The target is a rubrerythrin diiron-binding domain-containing protein from Chloroflexota.

Target sequence: MEPLEMAIRMEMEGKAFYRTASEKSTDELGKALFARLAGEEDFHAAKAREIAEFLARGEKPLAIEESLDNGDHIRAIFAEAQKKARSKRRSGTARELDLIKTALEIEEKSRKFYETHGASARTEFERRFFIALSHEERGHYLSLVDYREYLTDPTGWFTRTERHSLDGG

Starting minibinder: MDREELMRYWTQRFTDEQYRRLYRPRLRRARRKVLRENGDGSGDDSTSLHSRFKAWINALLEERRRDFEAFVRLLMEEYRESR

All structures and effects below are computed, and none has been checked by experiment.

The first candidate changes binder Leu61 to Ile and Leu75 to Met, which is predicted to be harmless. In the third helix, Ile61 keeps leucine's contact with target Arg36 and adds Glu40, while Met75 lies against the same target Phe125, Arg128 and Phe129 as before. Both remain hydrophobic and similar in size, which may explain the tolerance. The starting design remains the reference.

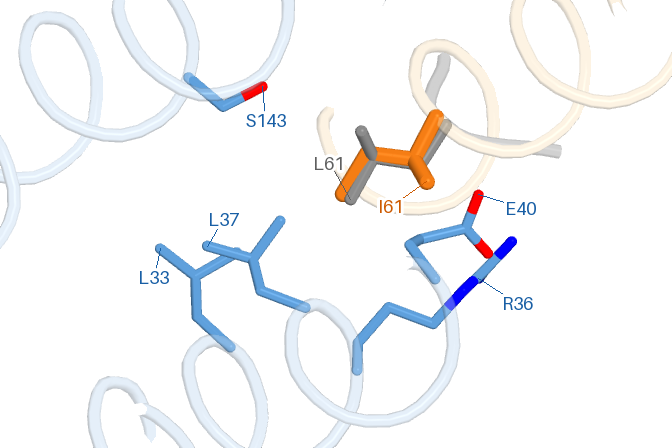
Binder Leu61 to Ile near target Arg36 and Glu40, with the old side chain gray, the new one orange and target residues blue. Throughout, dashed lines are the polar contacts of just the one model drawn; only those that persist from model to model count as bonds in the text.

With binder Trp10 to Leu and Arg31 to Thr, predicted affinity increases. Trp10, in the first helix, rests on target Ala132, His135 and Glu136, whereas leucine only grazes Arg128, Ile131 and Ala132. In the second helix, Thr31 gives up arginine's hydrogen bond to the target Thr161 backbone and hardly reaches Glu162. Both positions lose contact, so the local changes don't explain the gain. This candidate becomes the reference.

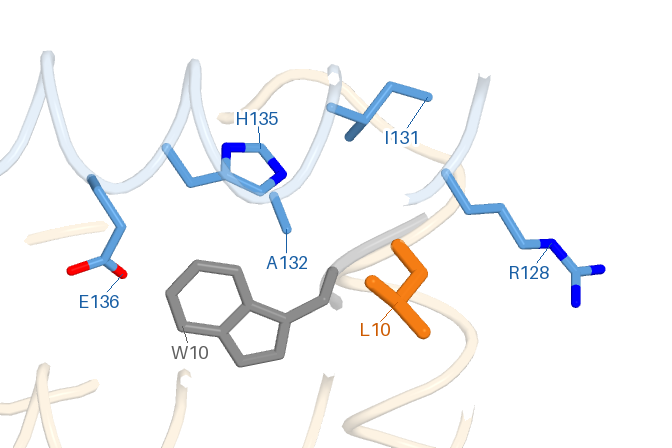
Binder Trp10 to Leu, with target Arg128, Ile131, Ala132, His135 and Glu136.

Changing binder Leu35 to Asn and Trp56 to Phe is predicted to be tolerated. Leu35 has no lasting target contact, while asparagine hydrogen-bonds to target Glu162. Phe56 lies against target Trp157 as tryptophan does, so a smaller ring seems adequate. Neither substitution is kept.

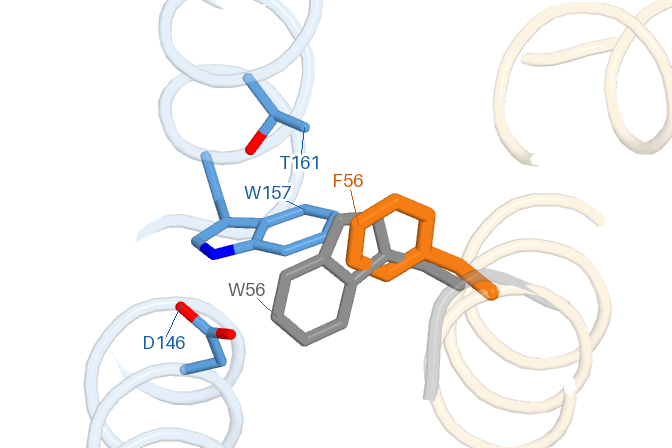
Binder Trp56 to Phe beside target Asp146, Trp157 and Thr161.

Binder His50 to Arg with Ile57 to Leu leaves predicted affinity about the same. Arg50 retains the contact with target Leu29 and the backbone hydrogen bond to Tyr150, and its long, positive side chain adds a salt bridge to Asp27. Position 57 shifts from target Ser143 to Leu33. The reference stands.

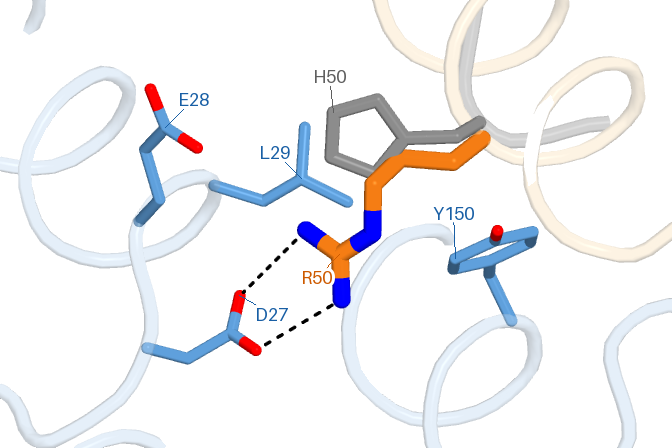
Binder His50 to Arg near target Asp27, Glu28, Leu29 and Tyr150.

Next come binder Phe68 to Tyr and Glu69 to Trp, together predicted to weaken binding. Phe68, in the third helix, nestles among target Phe43, His44, Lys47, Phe129, Ala132, Leu133 and Glu136. Tyrosine loses Phe129 and Ala132, and position 69 moves from target Phe43 to Lys47. The added hydroxyl may fit poorly in this partly hydrophobic pocket, or the bulky tryptophan may disturb its rim. The pair cannot be separated, and both are dropped.

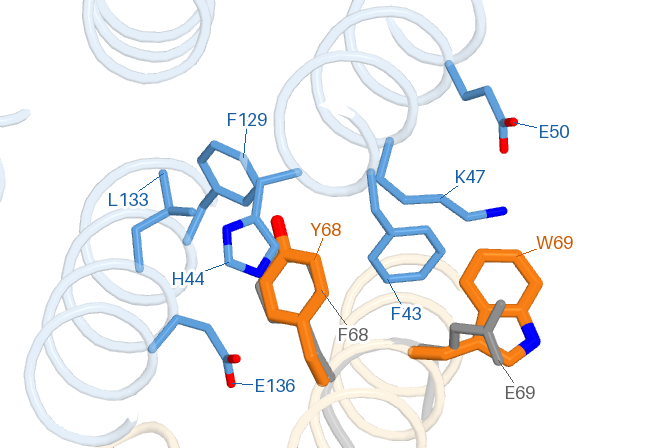
Binder Phe68 to Tyr and Glu69 to Trp, with target Phe43, His44, Lys47, Phe129 and Leu133.

The combination of binder Arg24 to Glu and Arg64 to Met is predicted to be neutral. Position 24 goes from no stable contact to a salt bridge with target Arg160. Met64 stays against target Glu136 and Gly139 but lacks arginine's salt bridge to Glu136 and hydrogen bond to the His135 backbone. A gain could be offsetting a loss, and the reference is unchanged.

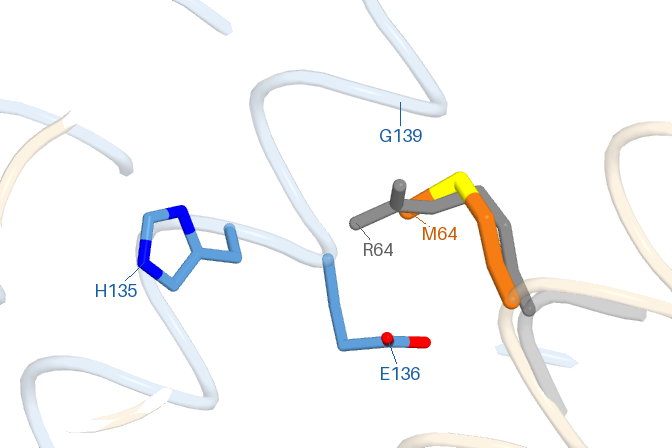
Binder Arg64 to Met beside target His135, Glu136 and Gly139.

Pairing binder Arg64 to Met with Arg20 to Lys is also predicted to be harmless. Lys20 loses arginine's faint contact with target Leu142 and Val145, and Met64 behaves as before. With no new salt bridge to compensate, this suggests that the charge at 64 is dispensable in this reference. Neither is carried forward.

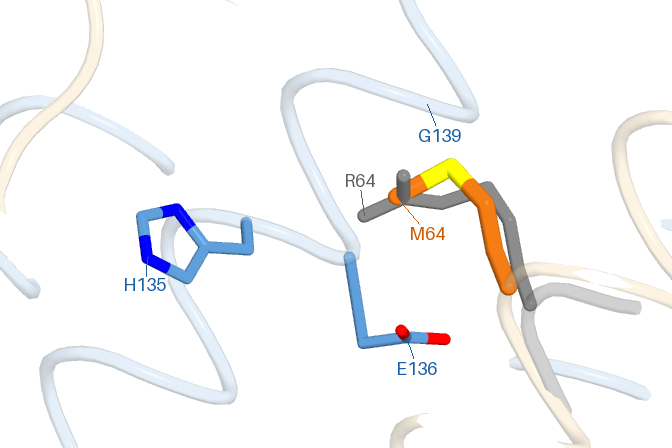
Binder Arg64 to Met, with target His135, Glu136 and Gly139.

Predicted affinity holds steady with binder Thr31 to Glu and Leu49 to Phe. Glu31 loses threonine's marginal contact with target Glu162. Phe49, at the start of the third helix, keeps target Pro154 and Phe158, adds Tyr150 and Thr155, and hydrogen-bonds to Tyr150 through its backbone. The broader contact brings no net benefit, so the reference stays.

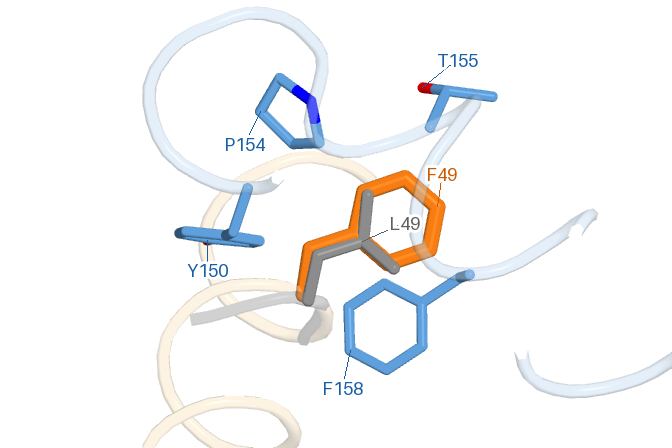
Binder Leu49 to Phe among target Tyr150, Pro154, Thr155 and Phe158.

Two loop substitutions, binder Arg13 to Pro and Ser46 to Gly, are predicted to be tolerated. Arg13 forms a salt bridge with target Glu115, while proline merely brushes His135. Neither residue at 46 holds on to the target. The salt bridge appears to contribute little, perhaps because water competes for it. The candidate is set aside.

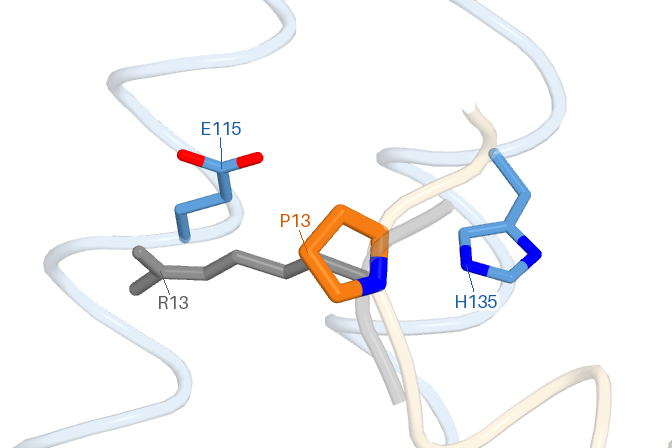
Binder Arg13 to Pro near target Glu115 and His135.

Binder Arg13 to His with Asn58 to Gln makes little difference to predicted binding. His13 touches target Glu115 without the salt bridge, and Gln58 leans on target Arg36 where asparagine makes a hydrogen bond. Neither polar link looks essential, and the reference is retained.

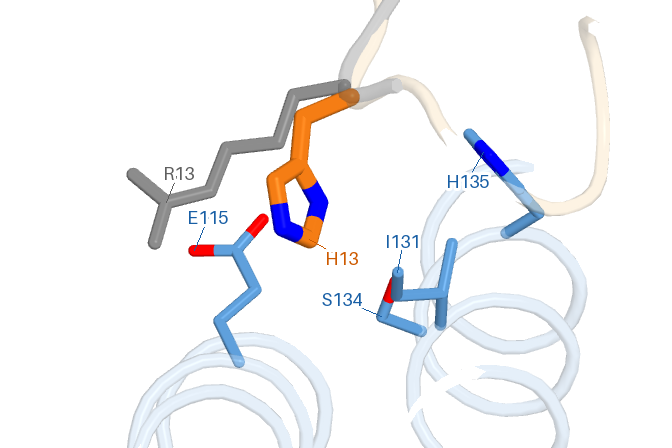
Binder Arg13 to His, with target Glu115, Ile131, Ser134 and His135.

Changing binder Arg52 to Met and Phe68 to Leu is predicted to be harmless. Met52 keeps target Phe158 and adds Trp157, aromatic partners that suit its flexible, nonpolar chain. Leu68 retains only target Phe43 and Glu136. Since leucine gives up more of the pocket than tyrosine does, lost contacts alone probably don't explain the Tyr68 candidate, although Met52 could be compensating here. Neither substitution is adopted.

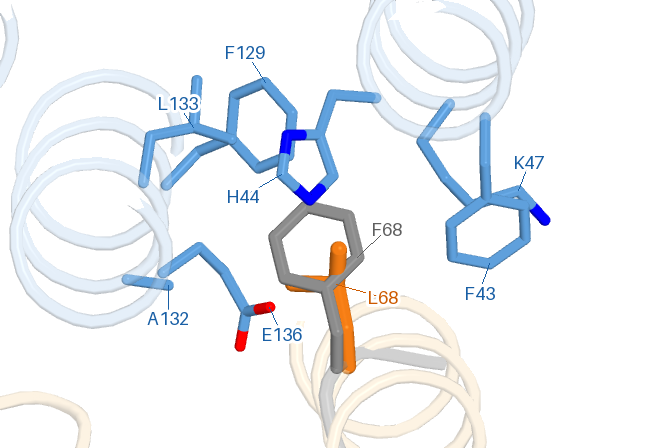
Binder Phe68 to Leu among target Phe43, His44, Phe129, Leu133 and Glu136.

For binder Arg13 to Tyr and Glu78 to Lys, predicted affinity is essentially unchanged. Tyr13 trades the salt bridge for packing against target Glu115, Ile131 and Ser134. Lys78 loses glutamate's salt bridge to target Arg128 and scarcely meets it, as expected of like charges. The reference stays in place.

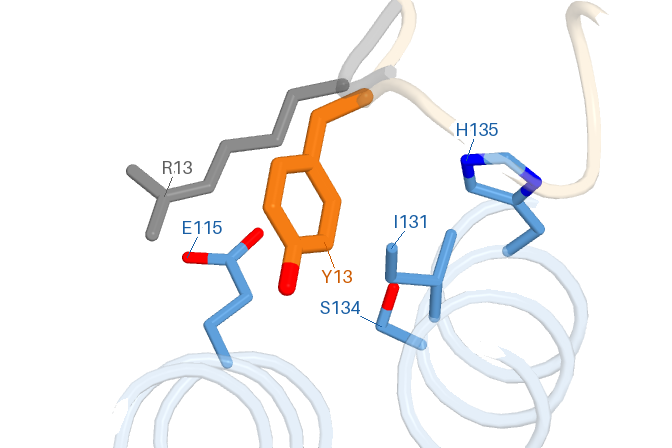
Binder Arg13 to Tyr beside target Glu115, Ile131, Ser134 and His135.

Binder Leu10 to Tyr with His50 to Arg is predicted to boost binding. Where leucine only skims the surface, Tyr10 settles on target Ala132 and His135 and hydrogen-bonds to Glu136. Arg50 again adds a salt bridge to target Asp27, and binder Arg24 and Arg28 gain polar links near the target's C-terminus. Arg50 brought no gain alongside Leu57, which hints that tyrosine's ring and hydroxyl matter, but neither substitution is tested alone. Both enter the new reference.

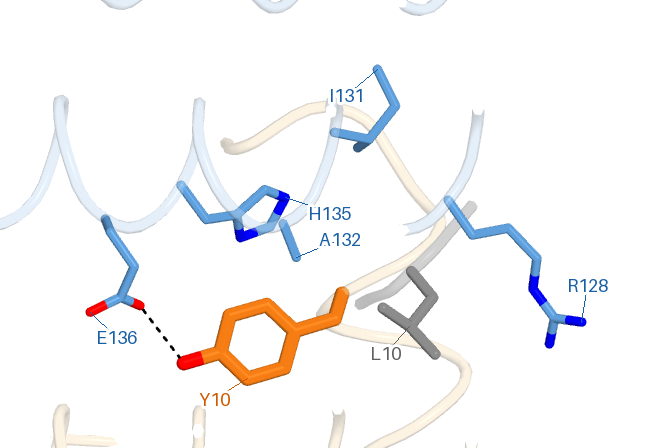
Binder Leu10 to Tyr, with target Ala132, His135 and Glu136.

Binder Leu27 to Lys and Thr31 to Ile are predicted to be tolerated. Neither of these second-helix positions has a persistent target contact in the reference. Lys27 forms a salt bridge with target Asp146 and lies along Trp157 and Thr161, while Ile31 meets Trp157, Phe158 and Thr161. The chemistry looks complementary, yet there is no clear gain and neither is kept.

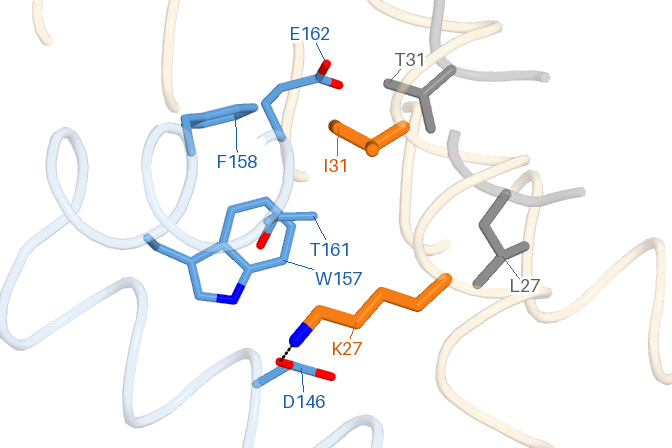
Binder Thr31 to Ile and Leu27 to Lys near target Asp146, Trp157, Phe158 and Thr161.

Binder Arg64 to Gln with Arg83 to Tyr is predicted to be damaging. Gln64 hydrogen-bonds to target His135 and Glu136 but loses the Glu136 salt bridge and the contact with Gly139. At the binder's C-terminus, tyrosine just reaches target Arg57, where arginine makes no regular contact. Methionine at 64 was tolerated in the previous reference, so charge loss alone is a doubtful explanation. Lost packing on Gly139 or the new tyrosine may contribute. Both are discarded.

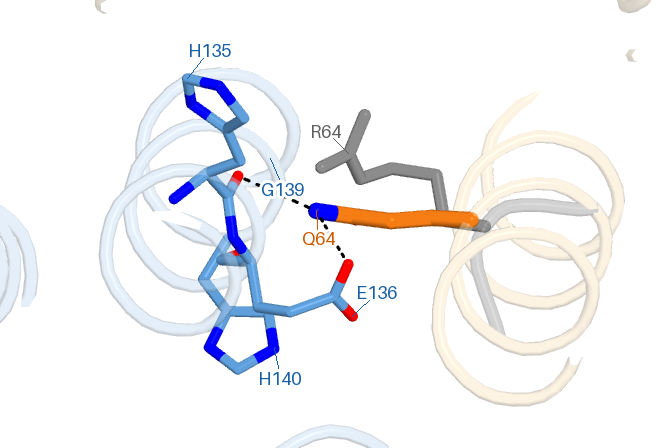
Binder Arg64 to Gln beside target His135, Glu136, Gly139 and His140.

The best design overall therefore carries Tyr10, Thr31 and Arg50, and is predicted to bind more strongly than the start.

Final sequence: MDREELMRYYTQRFTDEQYRRLYRPRLRRATRKVLRENGDGSGDDSTSLRSRFKAWINALLEERRRDFEAFVRLLMEEYRESR

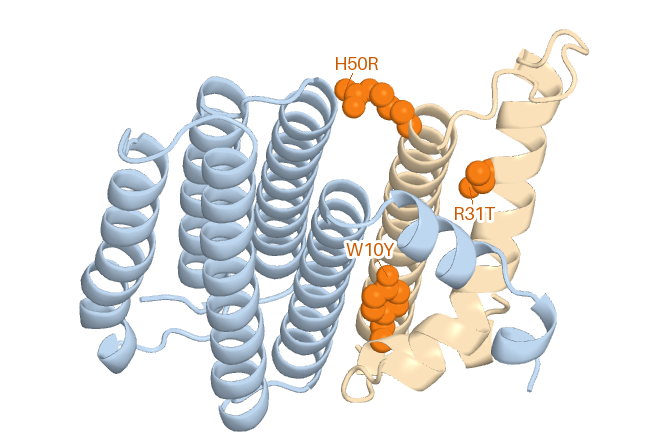
The final complex, with the target pale blue, the binder pale orange and side chains that differ from the start as orange spheres.

The predictions favor a long third helix presenting hydrophobic side chains to two target patches. Binder Leu49, Phe53 and Trp56 cover the region around target Tyr150, Trp157 and Phe158, while Phe68, Val72, Leu75, Met76 and Tyr79 cover the one around target Phe43, Phe54, Phe125 and Phe129. Several of these are never varied, so their importance is inferred from contacts.

Around that core, the favored design has tyrosine at binder position 10 against target His135 and Glu136, arginine at 50 facing target Asp27, and threonine at 31. Position 64 appears to suit a long side chain, arginine or methionine, and position 13 accepts varied chemistry. The combinations to avoid are Tyr68 with Trp69 and Gln64 with Tyr83, and extra salt bridges or packing do not reliably raise predicted affinity.